Mutating a nanobody against a gamma-butyrobetaine hydroxylase-like domain

The target is a gamma-butyrobetaine hydroxylase-like N-terminal domain-containing protein from Burkholderiaceae.

Target sequence: MTPPTDITLDPSGRAMTLRWPDRETQRIDYARLRRDCPCAECRRIRRDGGSVPVQPDIALEHVEAAGYGIRLVFGDGHARGIYPWSYLAELAQA

Starting nanobody, numbered sequentially along the chain: DVQLVESGGGLVQPGGSLRLSCVASGFSIKDYNMGWVRQAPGKGLEWVSDILETGLKLYADSVKGRFAISRDNAKNTLYLQMNRLKPEDTAVYYCARHSLGIHIPGFGPDGIAGQGTQVTVSS

This is the structural model for those sequences.
């Protein structure tokens, strides 16, 4: 999956905007990113029929490169999710 | 002895453009996450943009579409192209090298920064 050309972070709007070289620009709320975190713990919660707890005003504190995607660190202390580029691209389409 | 030296600031009218440069010595910028932060008069540090060692570019929403970060690894130099400048862009701009890992959206450097270059946007 080709990485985005750039990412824009909007702390007041609490959303991330990804500009891709070969697809439409997408905007994903921080709350959506947190709810759909792909780490093992969050996947297990959703698989078991639960909902990942998310504050509606969740902050995004850090973005770390992971080669095939990014690791996101949220204001609730959750930092386990690595988001592959393909996952991010599909996430906004839902 | 790690150094970052910013240049390219100045006085410009609203709508104008400037290009900031940051020359690094003592390390290779290709190996680090590099960025720009700014401090307006009487205010705290505000994160502007980063370029990660992978080449991924990150921007604050306040500068999206107007500013472009880039680097020239052969010249060990980081750039910030600033277009359609507004009075609210008036600040001292600092080049920053981040520590291991990435600290975004930072409201300030968490590593090494230079001495800054003044940008003044005034009619």
């Amino acid at each position: 999956m080709t990485p985005p050309t750039d990412i824009t972070l909007d702390p007041s709007g609490r959303a991330m905007t990804l500009r891709w070289p070969d697809r439409e620009t997408q905007r994903i709320d921080y709350a959506r990113l947190r709810r759909d975190c792909p780490c093992a713990e969050c996947r297990r919660i959703r698989r078991d029929g639960g909902s990942v707890p998310v504050q509606p005003d969740i902050a995004l504190e850090h973005v770390e490169a992971a080669g095939y995607g990014i690791r996101l660190v949220f204001g609730d202390g959750h930092a386990r999710g690595i988001y592959p580029w393909s996952y991010l691209a599909e996430l906004a389409q839902a | 002895d790690v150094q970052l030296v910013e240049s390219g600031g100045g006085l410009v009218q609203p709508g104008g453009s400037l290009r900031l440069s940051c020359v690094a010595s003592g390390f290779s910028i290709k190996d680090y996450n590099m960025g720009w932060v700014r401090q307006a008069p009487g205010k705290g540090l505000e994160w502007v943009s980063d370029i990660l060692e992978t080449g991924l570019k990150l921007y604050a929403d306040s500068v999206k579409g107007r500013f472009a970060i880039s680097r020239d690894n052969a010249k060990n130099t980081l750039y910030l192209q600033m277009n359609r400048l507004k009075p609210e862009d008036t600040a001292v701009y600092y080049c920053a090298r981040h520590s291991l890992g990435i600290h975004i959206p930072g409201f300030g450097p968490d590593g090494i920064a230079g001495q800054g270059t003044q940008v003044t946007v005034s009619s």

Every structure and binding outcome described here is computed, and none has been measured.

The first design carries H103F, replacing a binder histidine that rests against target H62. It is predicted to bind less favorably than the starting nanobody, which remains the incumbent, the best design so far. The variant has no reliable placement on the target. Phenylalanine keeps a ring but lacks histidine's polar nitrogens, which may matter beside another histidine.

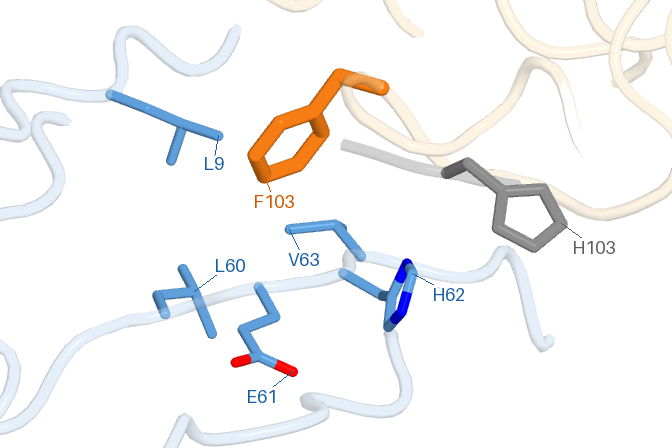
H103F is shown with target L9, E61 and H62, with the old side chain gray, the new one orange and target residues blue. Dashes in these pictures mark polar contacts in a single prediction; a bond that most other predictions lack is treated as absent in the text.

The next design pairs I102D with F107M. Binder I102 grazes target H62 and V63, while F107 makes no lasting contact. The verdict is much poorer predicted binding. No dependable complex emerges. A charge near the nonpolar target V63 could be costly, but either mutation may be responsible.

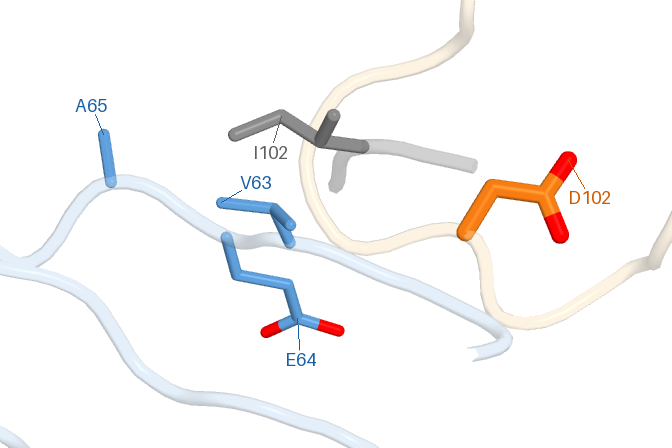
I102D is overlaid on the earlier design's pose, near target V63, E64 and A65.

L58Y and P105S alter a leucine lying against target I7 and V63 and a proline with no regular partner. Together they appear to leave predicted affinity far lower. The new contacts are uncertain. Tyrosine may be too bulky or polar for this aliphatic patch, and losing proline may also loosen the binder's loop.

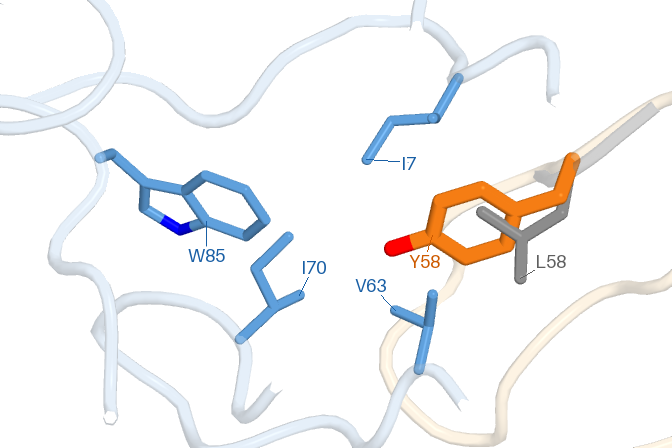
L58Y is overlaid on the earlier pose, with target I7, V63, I70 and W85.

L52V shortens the leucine touching target A65, and L58D accompanies it at the contact with target I7 and V63. The modelled interface is far worse than the incumbent's, with no trustworthy binding arrangement. Burying aspartate among hydrophobic side chains is a plausible cause. Both results at binder position 58 fit a preference for leucine, although neither isolates it.

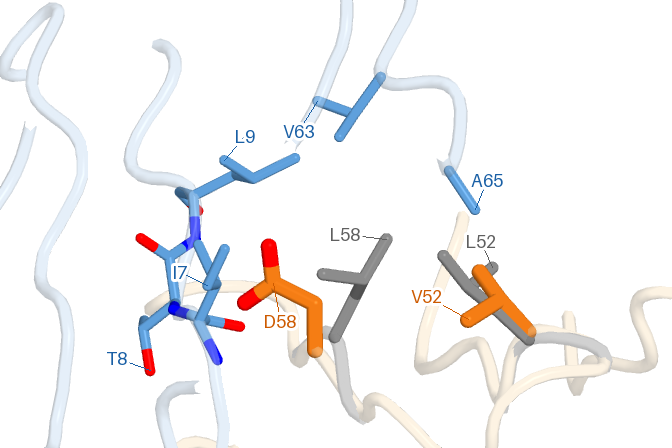
L58D and L52V are overlaid on the earlier pose, with target I7, V63 and A65.

E53L and I102F change two light contacts, that of binder E53 with target A65 and that of binder I102 with target H62 and V63. This variant is predicted to bind far less favorably than the incumbent. Its position is unresolved, but the edge of the interface may lack room for a rigid aromatic ring.

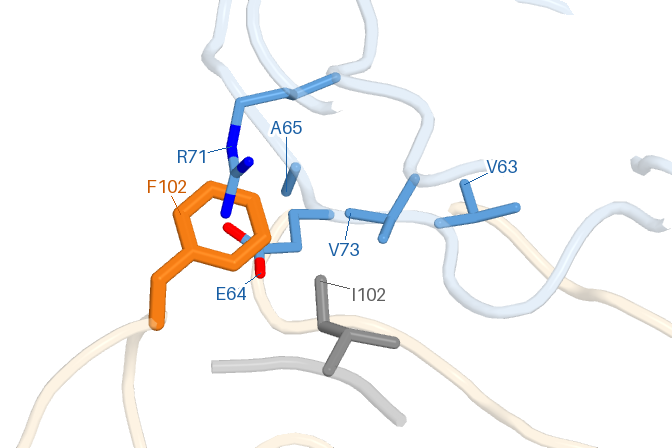
I102F is overlaid on the earlier pose, with target V63, E64, A65 and R71.

Y59M replaces a tyrosine that leans on target D6 and forms backbone hydrogen bonds with target I7 and L9. The result is much poorer predicted binding, and the complex becomes uncertain. Methionine offers the same backbone groups, so the ring itself probably matters, perhaps by steadying this segment alongside the target strand.

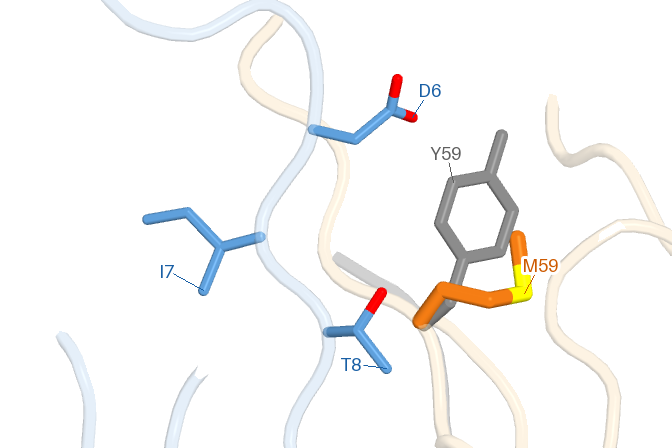
Y59M is shown beside target D6, I7 and T8.

E53S and I102V put smaller side chains where binder E53 brushes target A65 and binder I102 brushes target H62 and V63. It would seem that the pair leaves predicted affinity higher, and this design becomes the incumbent. Neither new residue holds a steady contact in this model. Trimming may relieve crowding or remove an unhelpful charge, but the two contributions cannot be separated.

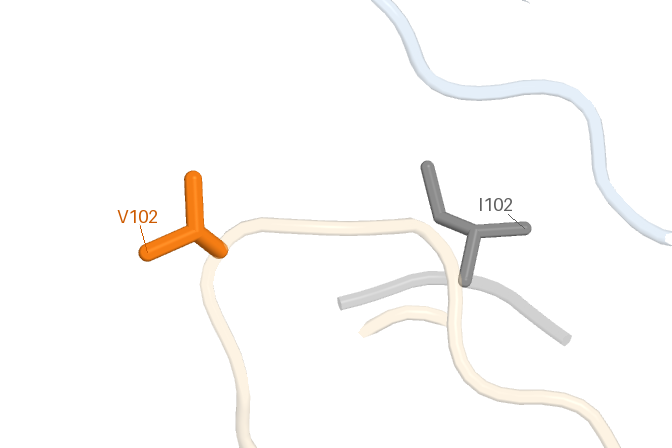
I102V is shown with the old binder laid onto the new pose and no target residue close enough to draw.

G111D changes a glycine with no persistent target contact. The computed interface is better than the incumbent's, so G111D is carried forward with E53S and I102V. The aspartate also lacks a steady partner, and direct contacts do not explain the gain. It might restrict the shape of the binder's loop.

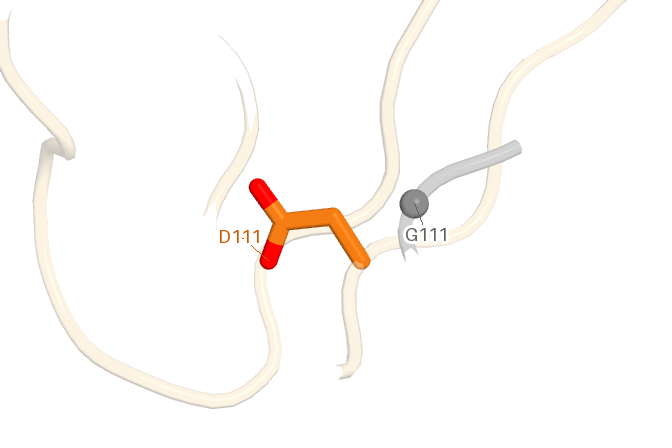
G111D is shown with no target residue within drawing range.

H103G removes the side chain resting on target H62. From simulations of the complex, the variant is expected to bind less favorably than the incumbent. Glycine only skims target L9 and E61. Binder I104 now meets target H62 but loses its backbone hydrogen bond with target E61, and binder V102 loses one that it makes to target H62 in the incumbent. Together with H103F, this suggests that histidine helps align the loop in a way neither replacement can.

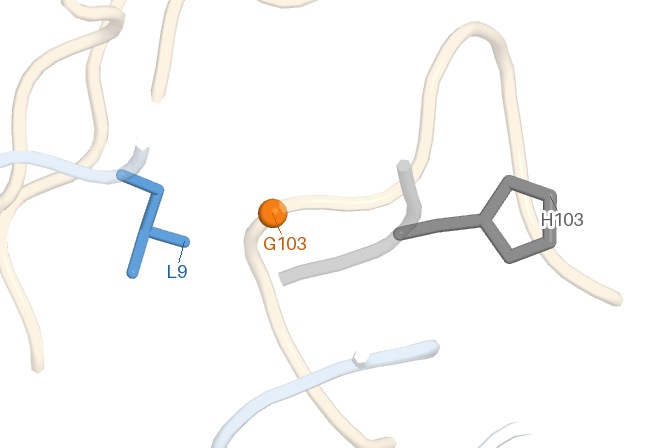
H103G is shown near target L9, with the old binder laid onto the new pose.

T54G and L56Y alter a threonine that just reaches target A65 and a leucine nestled against target P4, I7 and W85. The prediction for this pair is much poorer binding. No convincing docking remains. Tyrosine may overfill the hydrophobic patch, or glycine may make the binder's loop too mobile.

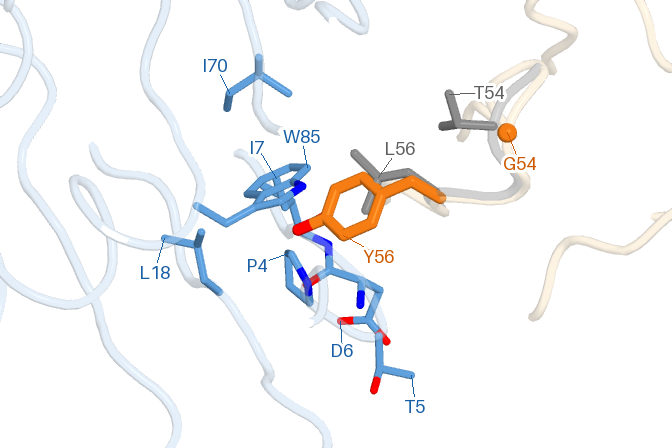
L56Y and T54G are overlaid on the earlier pose, with target P4, I7 and W85.

S28T adds a methyl group to a serine that has no stable target contact. It appears to leave predicted affinity about where it was, and the incumbent stays. Threonine likewise finds no partner, as would suit a conservative change outside the interface.

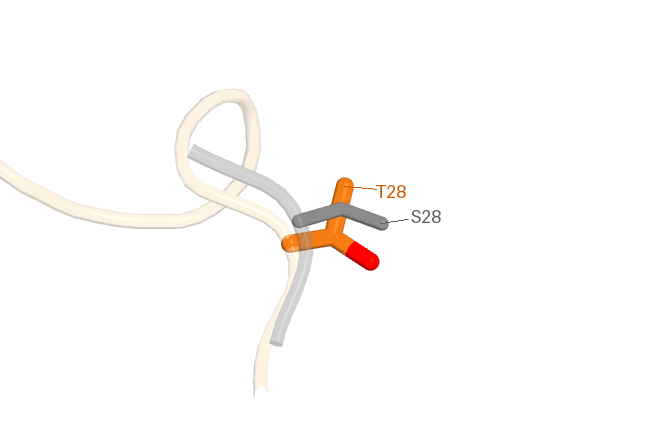
S28T is shown with no target residue near enough to include.

L56G removes the side chain meeting target P4, I7 and W85, while Y59F takes the hydroxyl from the ring on target D6. The predicted interface is far worse than the incumbent's, and the binder cannot be placed reliably. Losing leucine's hydrophobic contact is the likelier cause, though this design alone cannot establish that.

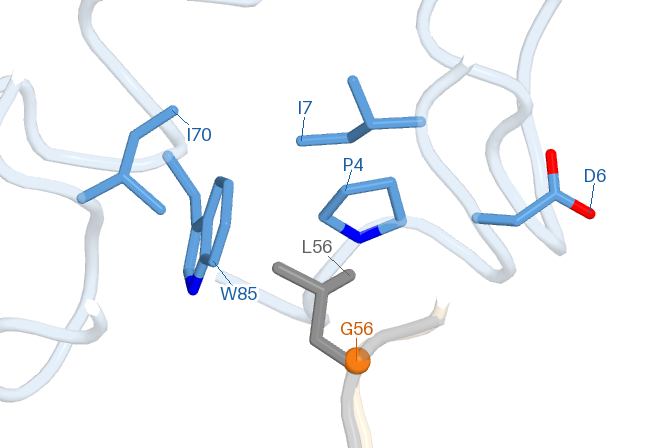
L56G is overlaid on the earlier pose, with target P4, I7 and W85.

Y59F is next paired with I104L. Binder Y59 lies on target D6, while binder I104 touches target L9 and bonds through its backbone to target E61. The variant is predicted to bind more favorably and becomes the incumbent. Binder F59 keeps the contact with target D6 and the backbone bonds to target I7 and L9, so the hydroxyl seems dispensable. Binder L104 keeps the bond to target E61 but no longer presses on target L9. These contacts offer no clear reason for the gain.

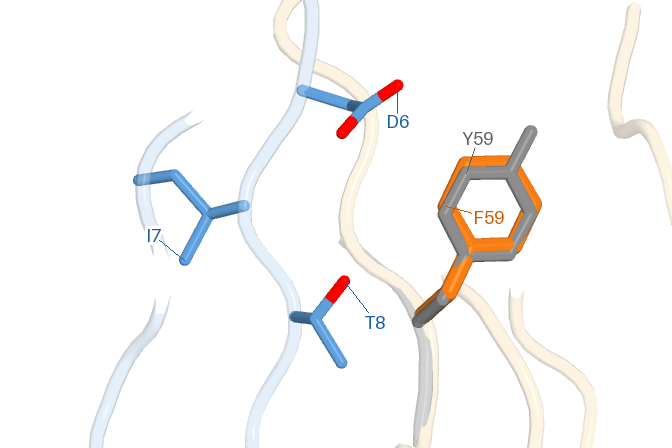
Y59F is shown beside target D6, I7 and T8.

F59Y restores the hydroxyl to the ring on target D6, and G101P replaces a glycine grazing target V63. The outcome is much poorer predicted binding. Tyrosine keeps the same contacts, and proline meets target V63 and E64 while making a backbone hydrogen bond to target H62. However, binder L100 leaves target H62, and binder V102 and L104 lose the incumbent's backbone bonds with target V63 and E61. Proline's constrained backbone may pull its neighbors out of register.

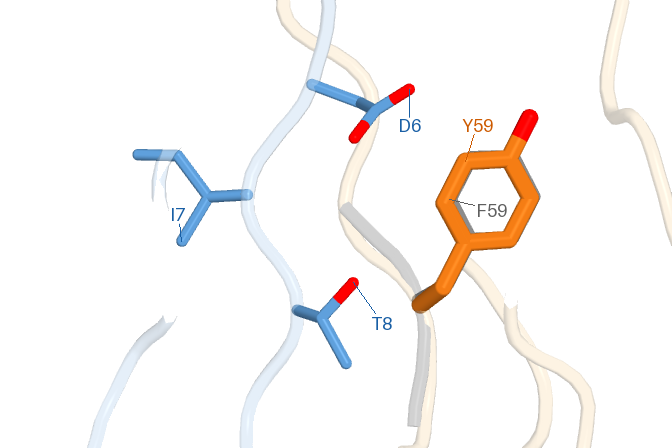
F59Y is shown with target D6, I7 and T8.

Another design combines G101P, beside target V63, with G108E, at a glycine without a regular contact. These mutations seem to leave predicted affinity far lower. Proline now rests on target H62, glutamate finds no steady partner, and binder V102 again loses its backbone bond with target V63. The repeated loss points toward proline.

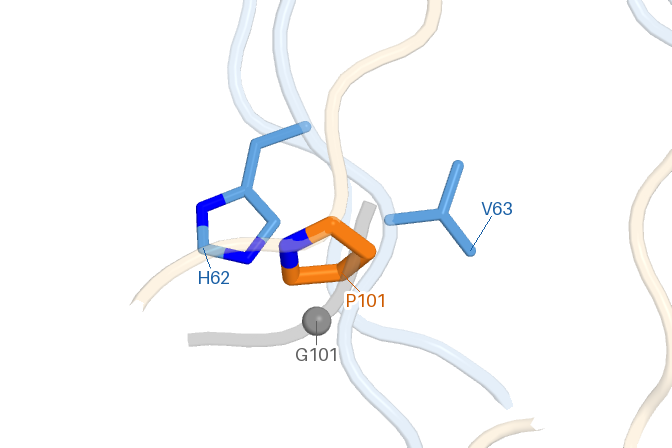
G101P is shown near target H62 and V63.

I29V shortens a residue with no lasting target contact, and F59Y again changes the ring on target D6. The modelled interface is about equal to that of the incumbent, which is retained. Valine gains no contact, and tyrosine preserves those of phenylalanine. Either ring seems acceptable, which suggests that I104L supplied the earlier gain, provided I29V masks nothing.

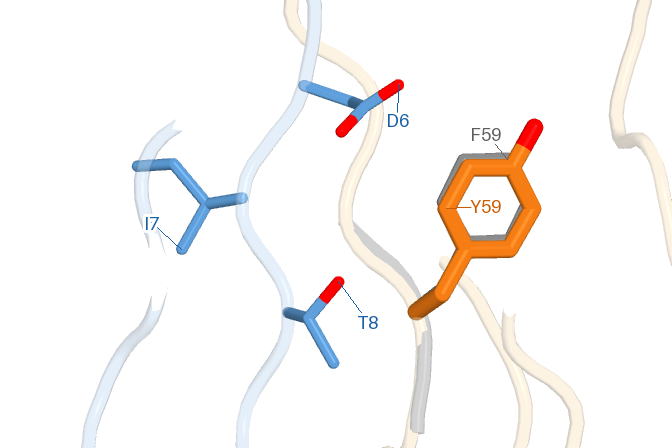
F59Y is shown alongside target D6, I7 and T8.

L100G and G101P change the leucine on target H62 and the glycine skimming target V63. On the basis of the modelled complex, this variant is expected to bind less favorably than the incumbent. Binder G100 has no steady contact, proline meets target H62, and binder L104 picks up target L9 and L60. The added packing apparently fails to repay the lost leucine or the altered backbone.

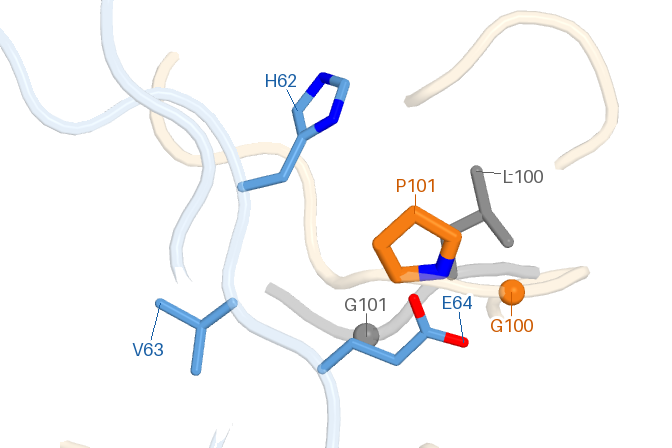
G101P and L100G are shown with target H62, V63 and E64.

The best design overall carries E53S, Y59F, I102V, I104L and G111D. It is predicted to bind far better than the starting nanobody, and its interface is modelled with confidence.

Final sequence: DVQLVESGGGLVQPGGSLRLSCVASGFSIKDYNMGWVRQAPGKGLEWVSDILSTGLKLFADSVKGRFAISRDNAKNTLYLQMNRLKPEDTAVYYCARHSLGVHLPGFGPDDIAGQGTQVTVSS

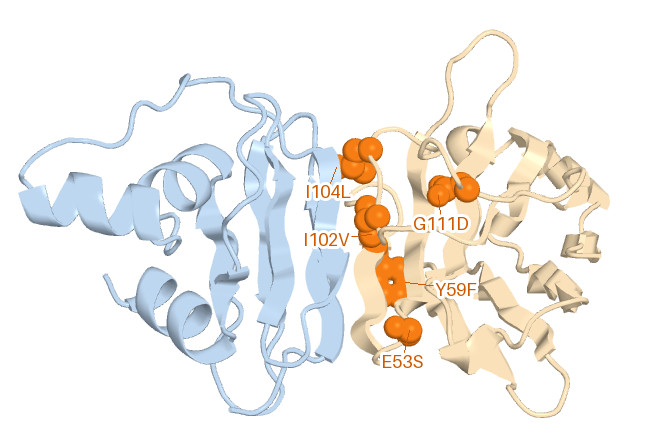
The whole final complex is shown with the target pale blue, the binder pale orange and side chains that differ from the start as orange spheres.

The predictions favor a binder that pairs its backbone with two target strands. Binder K57, F59 and D61 bond to the strand containing target I7 and L9, while binder V102 and L104 bond to target V63 and E61. Hydrophobic side chains support this pairing, with binder L56 on target I7 and W85, binder L58 on target I7 and V63, binder W47 on target L9 and binder L52 on target A65.

On the binder, the favored choices are leucine at 56 and 58, phenylalanine or tyrosine at 59, histidine at 103 and, away from steady contact, aspartate at 111. Serine at 53, valine at 102 and leucine at 100 and 104 also belong to the best predicted combination. The models discourage methionine at 59 and phenylalanine or glycine at 103. On the less direct evidence of paired mutations, they also discourage tyrosine or glycine at 56, tyrosine or aspartate at 58, aspartate or phenylalanine at 102, and proline at 101, whose new contacts can come at the expense of backbone pairing.